The starting design was a 67-residue, three-helix minibinder against a Hyphomicrobiales protein, the solute-binding protein family 3/N-terminal domain-containing protein. All structures and binding outcomes here were predicted by computation, not measured.

Target sequence: MTRSSAPVSVAVAALLLSAGARPAHAQHLPDLVTQDVLRVCSDPGNMPFSERKGGGFENKIAQIVADELKVKLRYYWLTQGPGFVRNTLGTGLCDLIIGTSGGDIVQATNPYYRSAYVLVARKGELADLKRLDDPRLKDRQIGIIAGTPPSNRLSELKLVGERIHAYAPYAFGAERKHQTVAAEVIADLAEKKIDVAILWGPAAGWLAKQSGVPMDVVPLLHEPGRPPLTFRVSMGVRHNENDWKRSLNTVLRKRKADIEAVLREYEVPLLAEEDTKPLDAADE

Starting binder: MKEEHKEIIEGFFKSPFGIHLNSKLDKELEKLYKELMEKAKNLSDEEFKKLFDEYAKKYSKIMLKHY

The predicted pose of the binder on its target:
């Protein structure tokens, strides 16, 4: 009959209790190096989309994703520009871009909203303005950001000359007053320096509201036979991260109403699916 | 390089409409950005302005290919 070694059992139990004392956490995130943290690639100064303080609509959508996945939210901050995807997703320092129009640069989720380039005018001054070929535009001061998709259409319509204000991202040698060029364009519209602005809708809606001047924000719908001015917006991940994309598609479906509420709060022009026709190859 | 000049270049190349770029456009613009950053070293404000205006025209030409 052996005497038991009870002291050893007590020491093992103490170690197990210490190892087991941690809070409940979310499930593992597939295809990702970092678990328990959603790492978002974002611009720290790009309102209404994003900012370091988390006040942009893409910041709020990122929080909805993190909440659904039951993980912490962290950012890798980089100013959006050439090489953004390569220097964020491509380095593995973050795993998600909230807003992208697709293409080959990322693997895209199912689209979660649709928007357009918009015409912006002071409310009531160009009633029922809907198209760039509206003859009322021939005599107006028009603001456009240089090199954006609508500029080719303006050239086709012979909307040229000194009344076309082509904004560059920064005025050379001038002190910056605005975080973005889109904000500068809307400020000039509010101050009657121009009569019409042509901007990306998700930027324009919020900026128009912030201006304090009532404005009409009118989507430029697809013209048959021309390049589209409407775009489907998805989240972006690295190519080959199929399980991660699948998880995000589930989140986007489940949290659709919450995400749409954020988009509407920020005055994002939301298009119905019929408003984006035809999108033959892009729909597939 | 003067910090002001760097900020002007970085702001100019900032995407004004979110991430709509395809990989060919992105690579072309990144090449232009890196070239400008290199050429802009140690320039006066007047020299920088001339160089920047040249590159703004190149940028616009590349962006029109996006269509």
């Amino acid at each position: 009959m052996t005497r038991s070694s009870a002291p050893v059992s007590v020491a093992v139990a103490a170690l197990l209790l210490s190892a087991g004392a941690r809070p409940a956490h979310a499930q593992h995130l597939p295809d990702l190096v970092t678990q328990d943290v959603l790492r978002v690639c974002s611009d720290p100064g790009n309102m209404p989309f994003s900012e370091r303080k988390g006040g942009g609509f893409e910041n709020k959508i990122a929080q909805i994703v993190a909440d659904e996945l039951k993980v912490k939210l962290r950012y890798y901050w980089l100013t959006q520009g050439p090489g953004f995807v390569r220097n964020t997703l491509g380095t593995g320092l973050c795993d998600l871009i909230i807003g992208t129009s697709g293409g080959d640069i990322v693997q895209a989720t199912n689209p979660y909203y649709r928007s357009a380039y918009v015409l912006v005018a002071r409310k009531g001054e160009l009633a029922d303005l809907k198209r760039l070929d509206d003859p009322r535009l021939k005599d107006r001061q028009i603001g456009i950001i240089a090199g954006t998709p609508p500029s080719n259409r303006l050239s086709e319509l012979k909307l040229v000359g000194e009344r076309i204000h082509a904004y560059a991202p920064y005025a050379f040698g001038a002190e910056r007053k605005h975080q973005t060029v889109a904000a500068e364009v809307i400020a000039d519209l509010a101050e009657k320096k121009i009569d019409v602005a042509i901007l990306w809708g998700p930027a324009a809606g919020w900026l128009a509201k912030q201006s304090g001047v009532p404005m009409d924000v009118v989507p430029l719908l697809h013209e048959p036979g021309r390049p589209p001015l409407t775009f489907r917006v998805s989240m972006g991940v690295r190519h080959n991260e199929n399980d991660w994309k699948r998880s995000l598609n589930t989140v986007l479906r489940k949290r659709k109403a919450d995400i749409e509420a954020v988009l509407r709060e920020y005055e994002v022009p939301l298009l119905a699916e019929e408003d984006t026709k035809p999108l033959d190859a892009a729909d597939e | 390089m003067k910090e002001e000049h760097k900020e002007i270049i970085e702001g100019f190349f900032k995407s004004p409409f979110g991430i709509h770029l395809n990989s060919k456009l992105d690579k072309e613009l990144e090449k232009l950005y890196k070239e400008l950053m290199e050429k802009a070293k140690n320039l006066s404000d007047e020299e920088f302005k001339k160089l920047f205006d040249e590159y703004a025209k190149k940028y616009s030409k590349i962006m029109l290919k996006h269509y």

The binder's first and third helices met the target loop bearing Pro169 and Phe172, while its second helix lay against target Pro82 and formed salt bridges with Arg86. In the binder loop after the first helix, Lys14 paired with target Asp43, Phe17 rested on target Trp200, and Ile19 reached target Phe84.

## Round 1: position 17

Mutating Phe17 to His was expected to enhance affinity. Histidine kept the contact with target Trp200 and added packing and a hydrogen bond with target Tyr117, suggesting that a polar ring suited this aromatic site. His17 was carried forward.

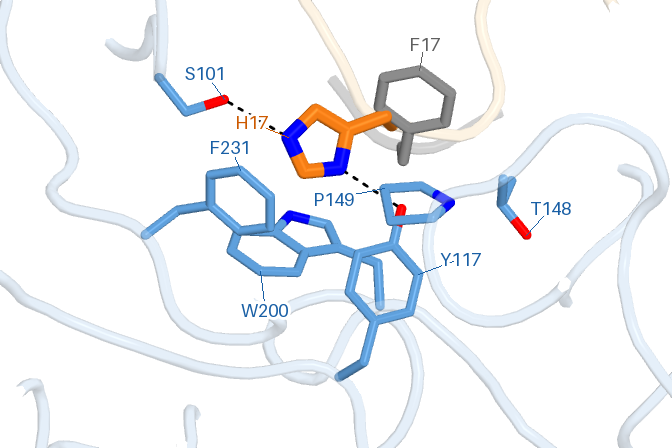
Phe17 to His, with the old side chain gray, the new one orange, and target residues including Tyr117 and Trp200 blue. Only one of the repeated predictions is pictured each time, with dashes for its possible hydrogen bonds; the text counts only contacts that most of the models share.

## Round 2: positions 8 and 19

Ile8 to Val with Ile19 to Pro scored below the best design so far and was dropped. Val8 still touched target Phe172. Pro19 gained backbone hydrogen bonding to target Ser101 but lost isoleucine's contacts with target Gln80 and Phe84, possibly a poor trade.

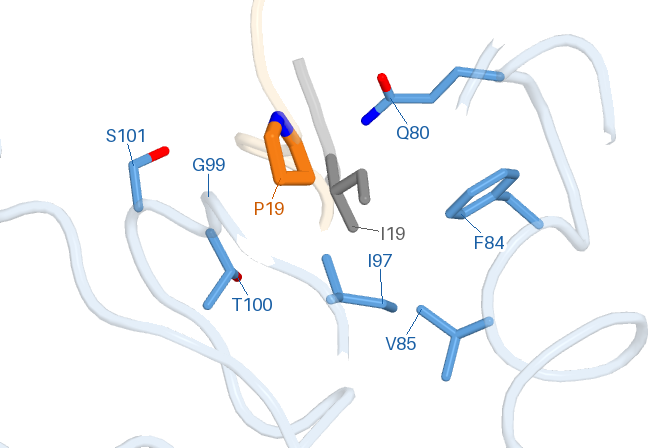
Ile19 to Pro near target Gln80, Phe84 and Ser101.

## Round 3: positions 17 and 23

The calculation disfavored His17 to Asp with Ser23 to Ile, and neither was kept. Asp17 preserved the hydrogen bond to target Tyr117 but lost the ring packing, while Ile23 exchanged hydrogen bonds with target Asp104 for contact with Gly103. Either loss could have mattered.

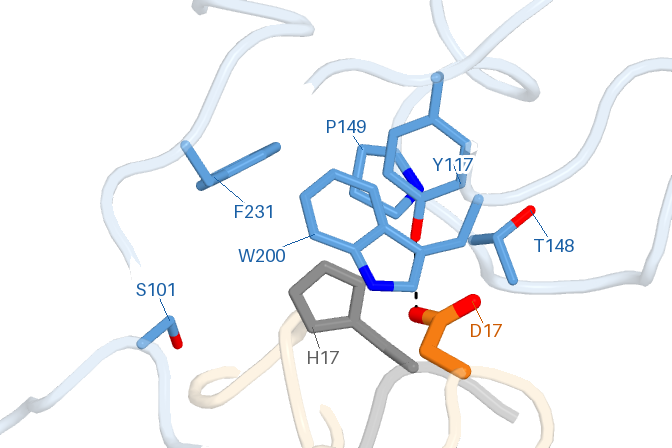
His17 to Asp beside target Tyr117 and Trp200.

## Round 4: positions 12 and 19

Phe12 to Leu with Ile19 to Pro underperformed in silico and was discarded. Leu12 retained the contact with target Pro169, whereas Pro19 had no lasting hold on the target. Proline was the likelier liability, though it was not tested alone.

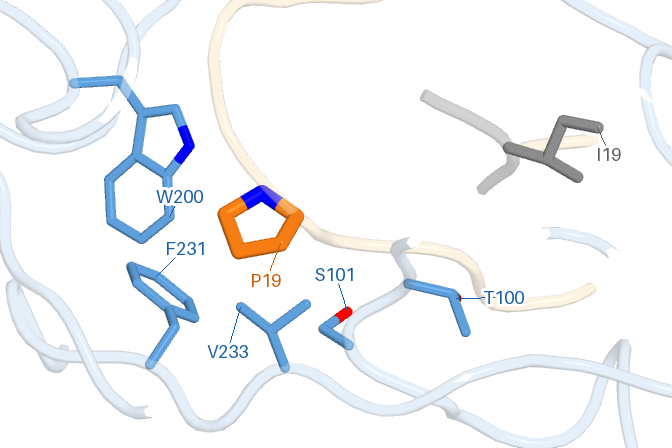
Ile19 to Pro near target Thr100 and Ser101, with the old binder overlaid on the new pose.

## Round 5: positions 60 and 67

Ser60 to Thr with Tyr67 to Gln was expected to reduce affinity and was set aside. Neither residue at binder position 60 engaged the target steadily. Tyr67 had covered target Gly147, Thr148 and Pro149, a region Gln67 only grazed, so losing the broad ring probably hurt.

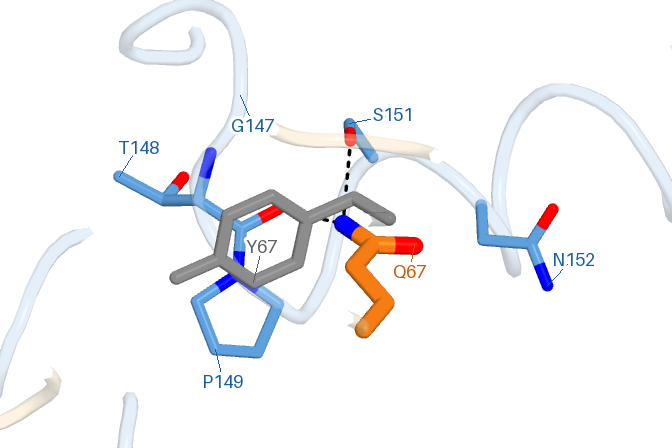
Tyr67 to Gln beside target Gly147, Thr148 and Pro149.

## Round 6: positions 30 and 49

Glu30 to His with Lys49 to Leu scored far below the best design so far and was rejected. Glu30 had formed a salt bridge with target Arg86, and Lys49 had lain against target Phe172. The mutant could not be placed reliably, leaving no new contacts to interpret.

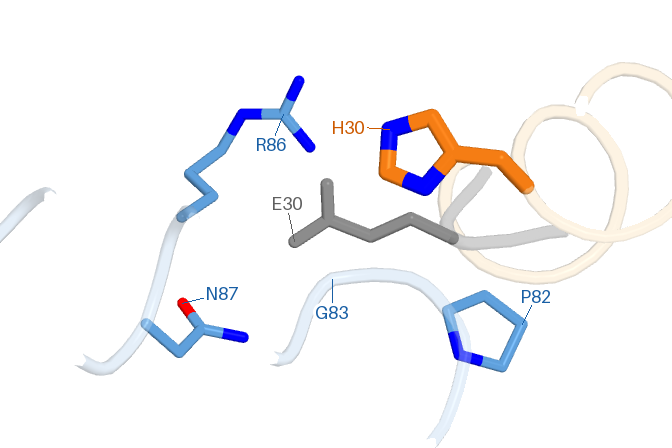
Glu30 to His with target Pro82, Arg86 and Asn87.

## Round 7: positions 13 and 67

Phe13 to Ile with Tyr67 to Met was strongly disfavored by the calculation and dropped. The pair removed rings that had met target Pro82 and Pro149, respectively. The resulting pose was too uncertain to show which change mattered.

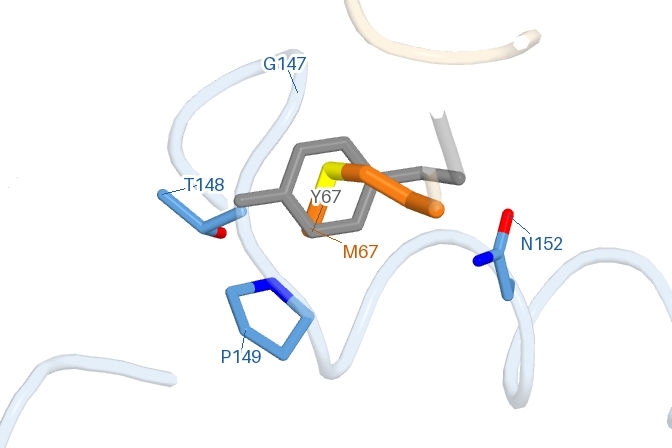
Tyr67 to Met with target Thr148, Pro149 and Asn152.

## Round 8: positions 12 and 21

Phe12 to Leu with Leu21 to Ala outperformed the best design so far in silico, and both were kept. Leu12 stayed on target Pro169. Leu21 had only brushed the target, but Ala21 made backbone hydrogen bonds with target Gly102, Asp104 and Ile105. The smaller side chain may have let the backbones approach, although neither mutation was isolated.

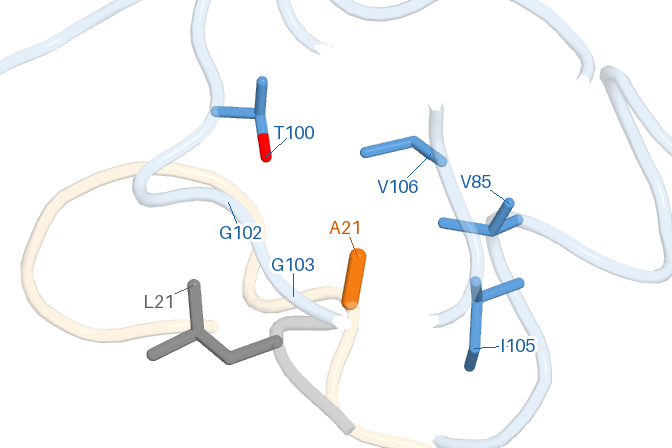
Leu21 to Ala near target Gly102, Ile105 and Val106, with the old binder overlaid on the new pose.

## Round 9: positions 20 and 67

His20 to Tyr with Tyr67 to Gln underperformed in silico and was not retained. Tyr20 settled against target Gly81 and Pro82, but binder Ile19 and Ala21 lost backbone bonds to target Ser101 and Gly102. Gln67 gained hydrogen bonds with target Pro149 and Asn152 while giving up tyrosine's contact with Thr148.

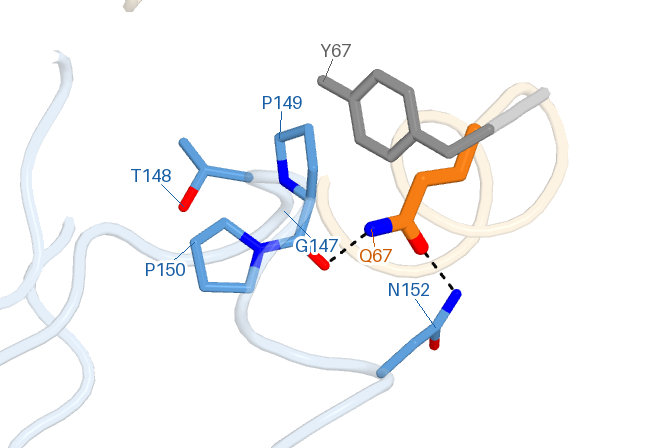
Tyr67 to Gln near target Thr148, Pro149 and Asn152.

## Round 10: positions 11 and 56

Gly11 to Glu with Ala56 to Leu was expected to enhance affinity greatly, and both were carried forward. The original residues had scarcely reached the target. Glu11 now lay against target Pro169 and Thr180 and hydrogen-bonded to the Val181 backbone, while Leu56 met target Ala168 and Tyr170. The longer side chains plausibly filled unused space, but their separate contributions remained unknown.

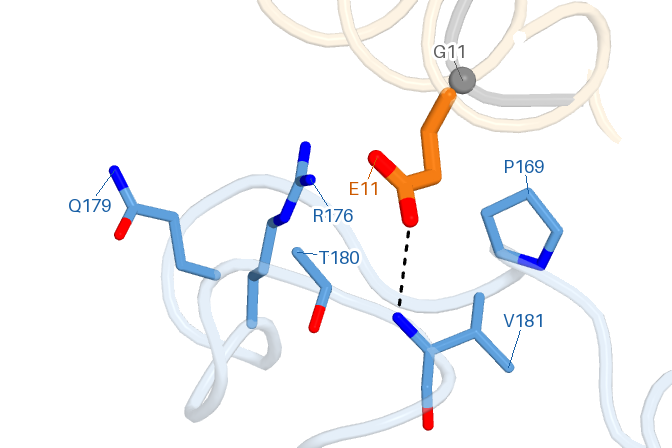
Gly11 to Glu beside target Pro169, Thr180 and Val181.

## Round 11: positions 8 and 33

Ile8 to Val with Tyr33 to Met scored about level with the best design so far and was not adopted. Both replacements preserved existing contacts, Val8 with target Pro169 and Phe172, and Met33 with target Pro82.

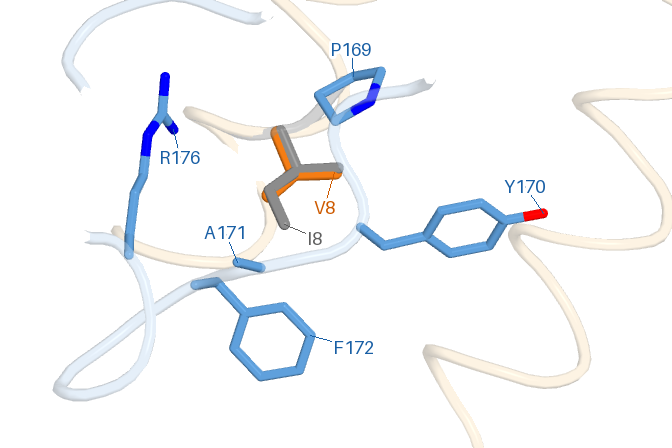
Ile8 to Val beside target Pro169 and Phe172.

## Round 12: positions 16 and 18

The calculation disfavored Pro16 to Met with Gly18 to His, so both were dropped. Binder position 16 remained peripheral. Unlike glycine, His18 engaged target Tyr117, Trp200 and Phe231 closely, but binder His17 lost its hold on Tyr117. The histidines may have competed for one site.

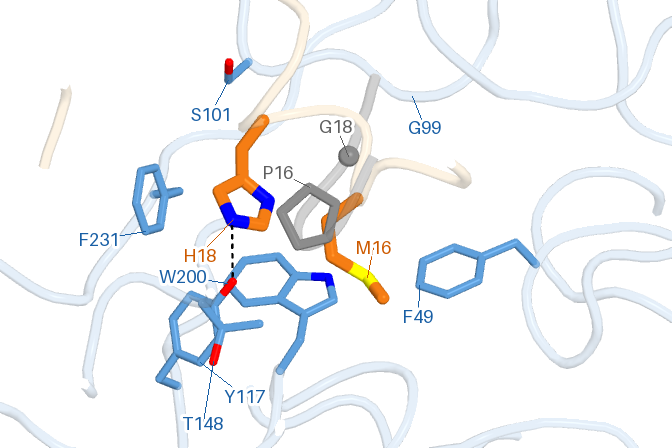
Gly18 to His and Pro16 to Met near target Tyr117, Trp200 and Phe231.

## Round 13: positions 29 and 49

Leu29 to Ala with Lys49 to Gly was expected to reduce affinity and was discarded. Ala29 still reached target Pro82. Target Phe172, however, lost contact with binder positions 4, 5, 8 and 49, and uncovering that hydrophobic ring was a plausible cost.

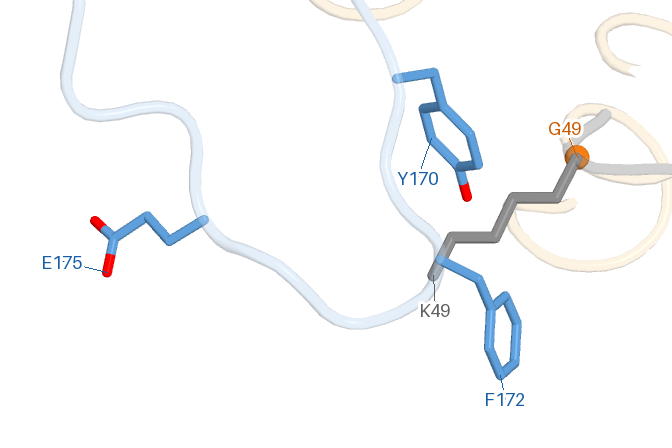
Lys49 to Gly near target Tyr170 and Phe172.

## Round 14: position 33

Tyr33 to Met alone left predicted affinity essentially unchanged, and Tyr33 stayed. Methionine touched target Pro82 as tyrosine had, suggesting that this contact needed no ring.

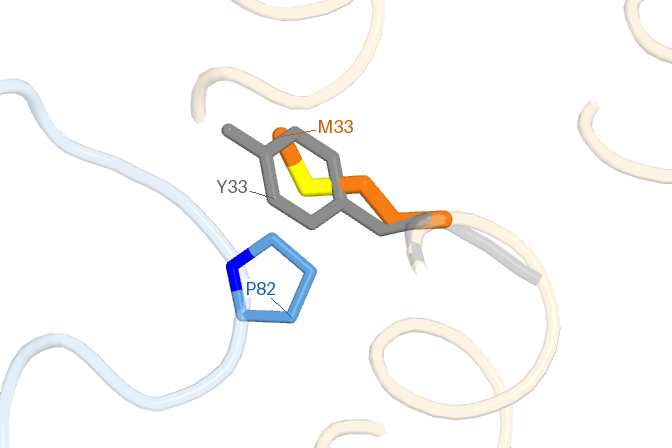
Tyr33 to Met beside target Pro82.

## Round 15: positions 20 and 33

His20 to Tyr with Tyr33 to Met roughly matched the best design so far in silico and was not kept. Met33 stayed on target Pro82. Tyr20 again gained target Gly81 and Pro82 while neighboring backbone bonds were lost. This apparently even trade pointed to Gln67 as the liability in round 9, although the surrounding design differed.

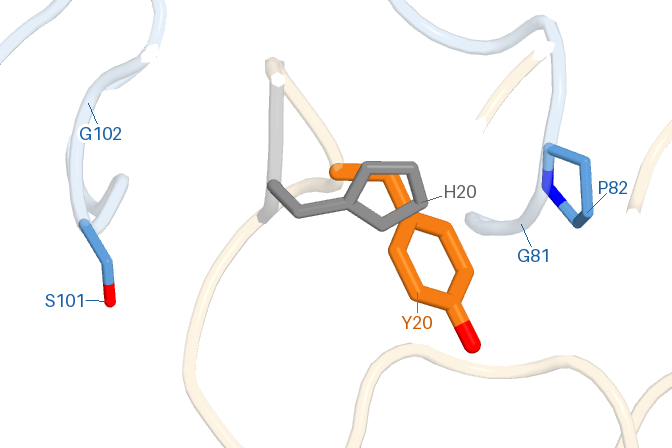
His20 to Tyr near target Gly81, Pro82, Ser101 and Gly102.

## Round 16: positions 11 and 29

Glu11 to Leu with Leu29 to Trp scored below the best design so far and was rejected. Leu11 touched target Pro169 and Arg176 but could not replace glutamate's hydrogen bond to target Val181. Trp29 kept target Pro82 and added Gly81. Either the lost bond or the added bulk could have been responsible.

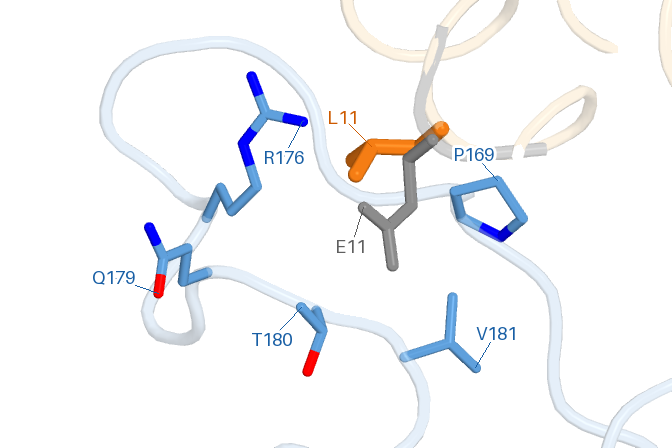
Glu11 to Leu near target Pro169, Arg176 and Val181.

## Round 17: positions 7 and 8

Glu7 to Lys with Ile8 to Val was neither favored nor disfavored by the calculation and was not adopted. Val8 kept isoleucine's contacts. Lys7 lost the salt bridge to target Arg176, which apparently contributed little.

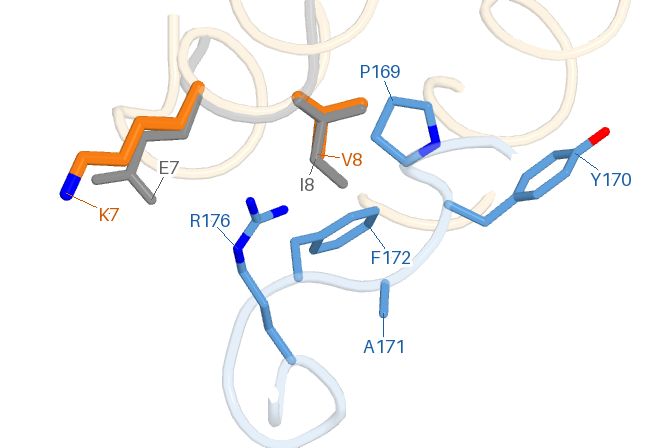
Glu7 to Lys and Ile8 to Val near target Phe172 and Arg176.

## The resulting design and its lessons

The best design overall came from round 10 and scored far above the start. It carried Gly11 to Glu, Phe12 to Leu, Phe17 to His, Leu21 to Ala and Ala56 to Leu.

Final binder: MKEEHKEIIEELFKSPHGIHANSKLDKELEKLYKELMEKAKNLSDEEFKKLFDEYLKKYSKIMLKHY

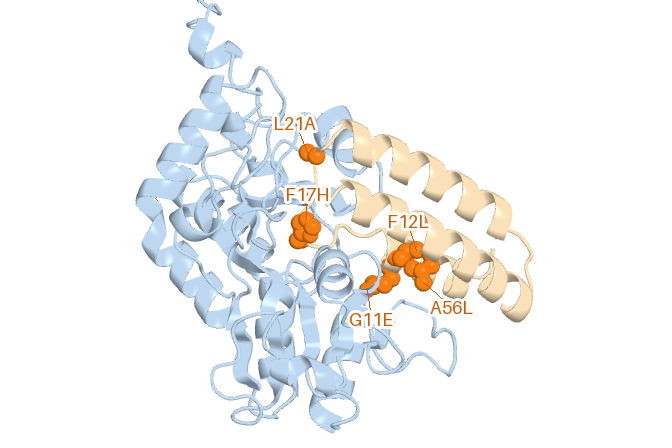
The final complex, with the target pale blue, the binder pale orange, and side chains changed from the start as orange spheres.

In the binder loop, the predictions favored a hydrogen-bonding ring at position 17 against target Tyr117 and Trp200, isoleucine at 19 against target Phe84, and a small residue at 21 beside the target backbone from Gly102 to Ile105. On the helices, they favored glutamate at 11 reaching target Val181, together with hydrophobic bulk at 56 against target Tyr170. The best model also kept target Phe172 and Pro82 covered, binder Tyr67 on target Pro149, binder Lys14 paired with target Asp43, and binder Asp26 and Glu30 paired with target Arg86.

Binder positions 7, 8, 20 and 33 tolerated the substitutions tried. The predictions argued against proline at 19, aspartate at 17, histidine at 18, leucine at 11, glycine at 49, and losing the acid at 30 or the rings at 13 and 67. Each of those warnings came from paired mutations and so remained an inference.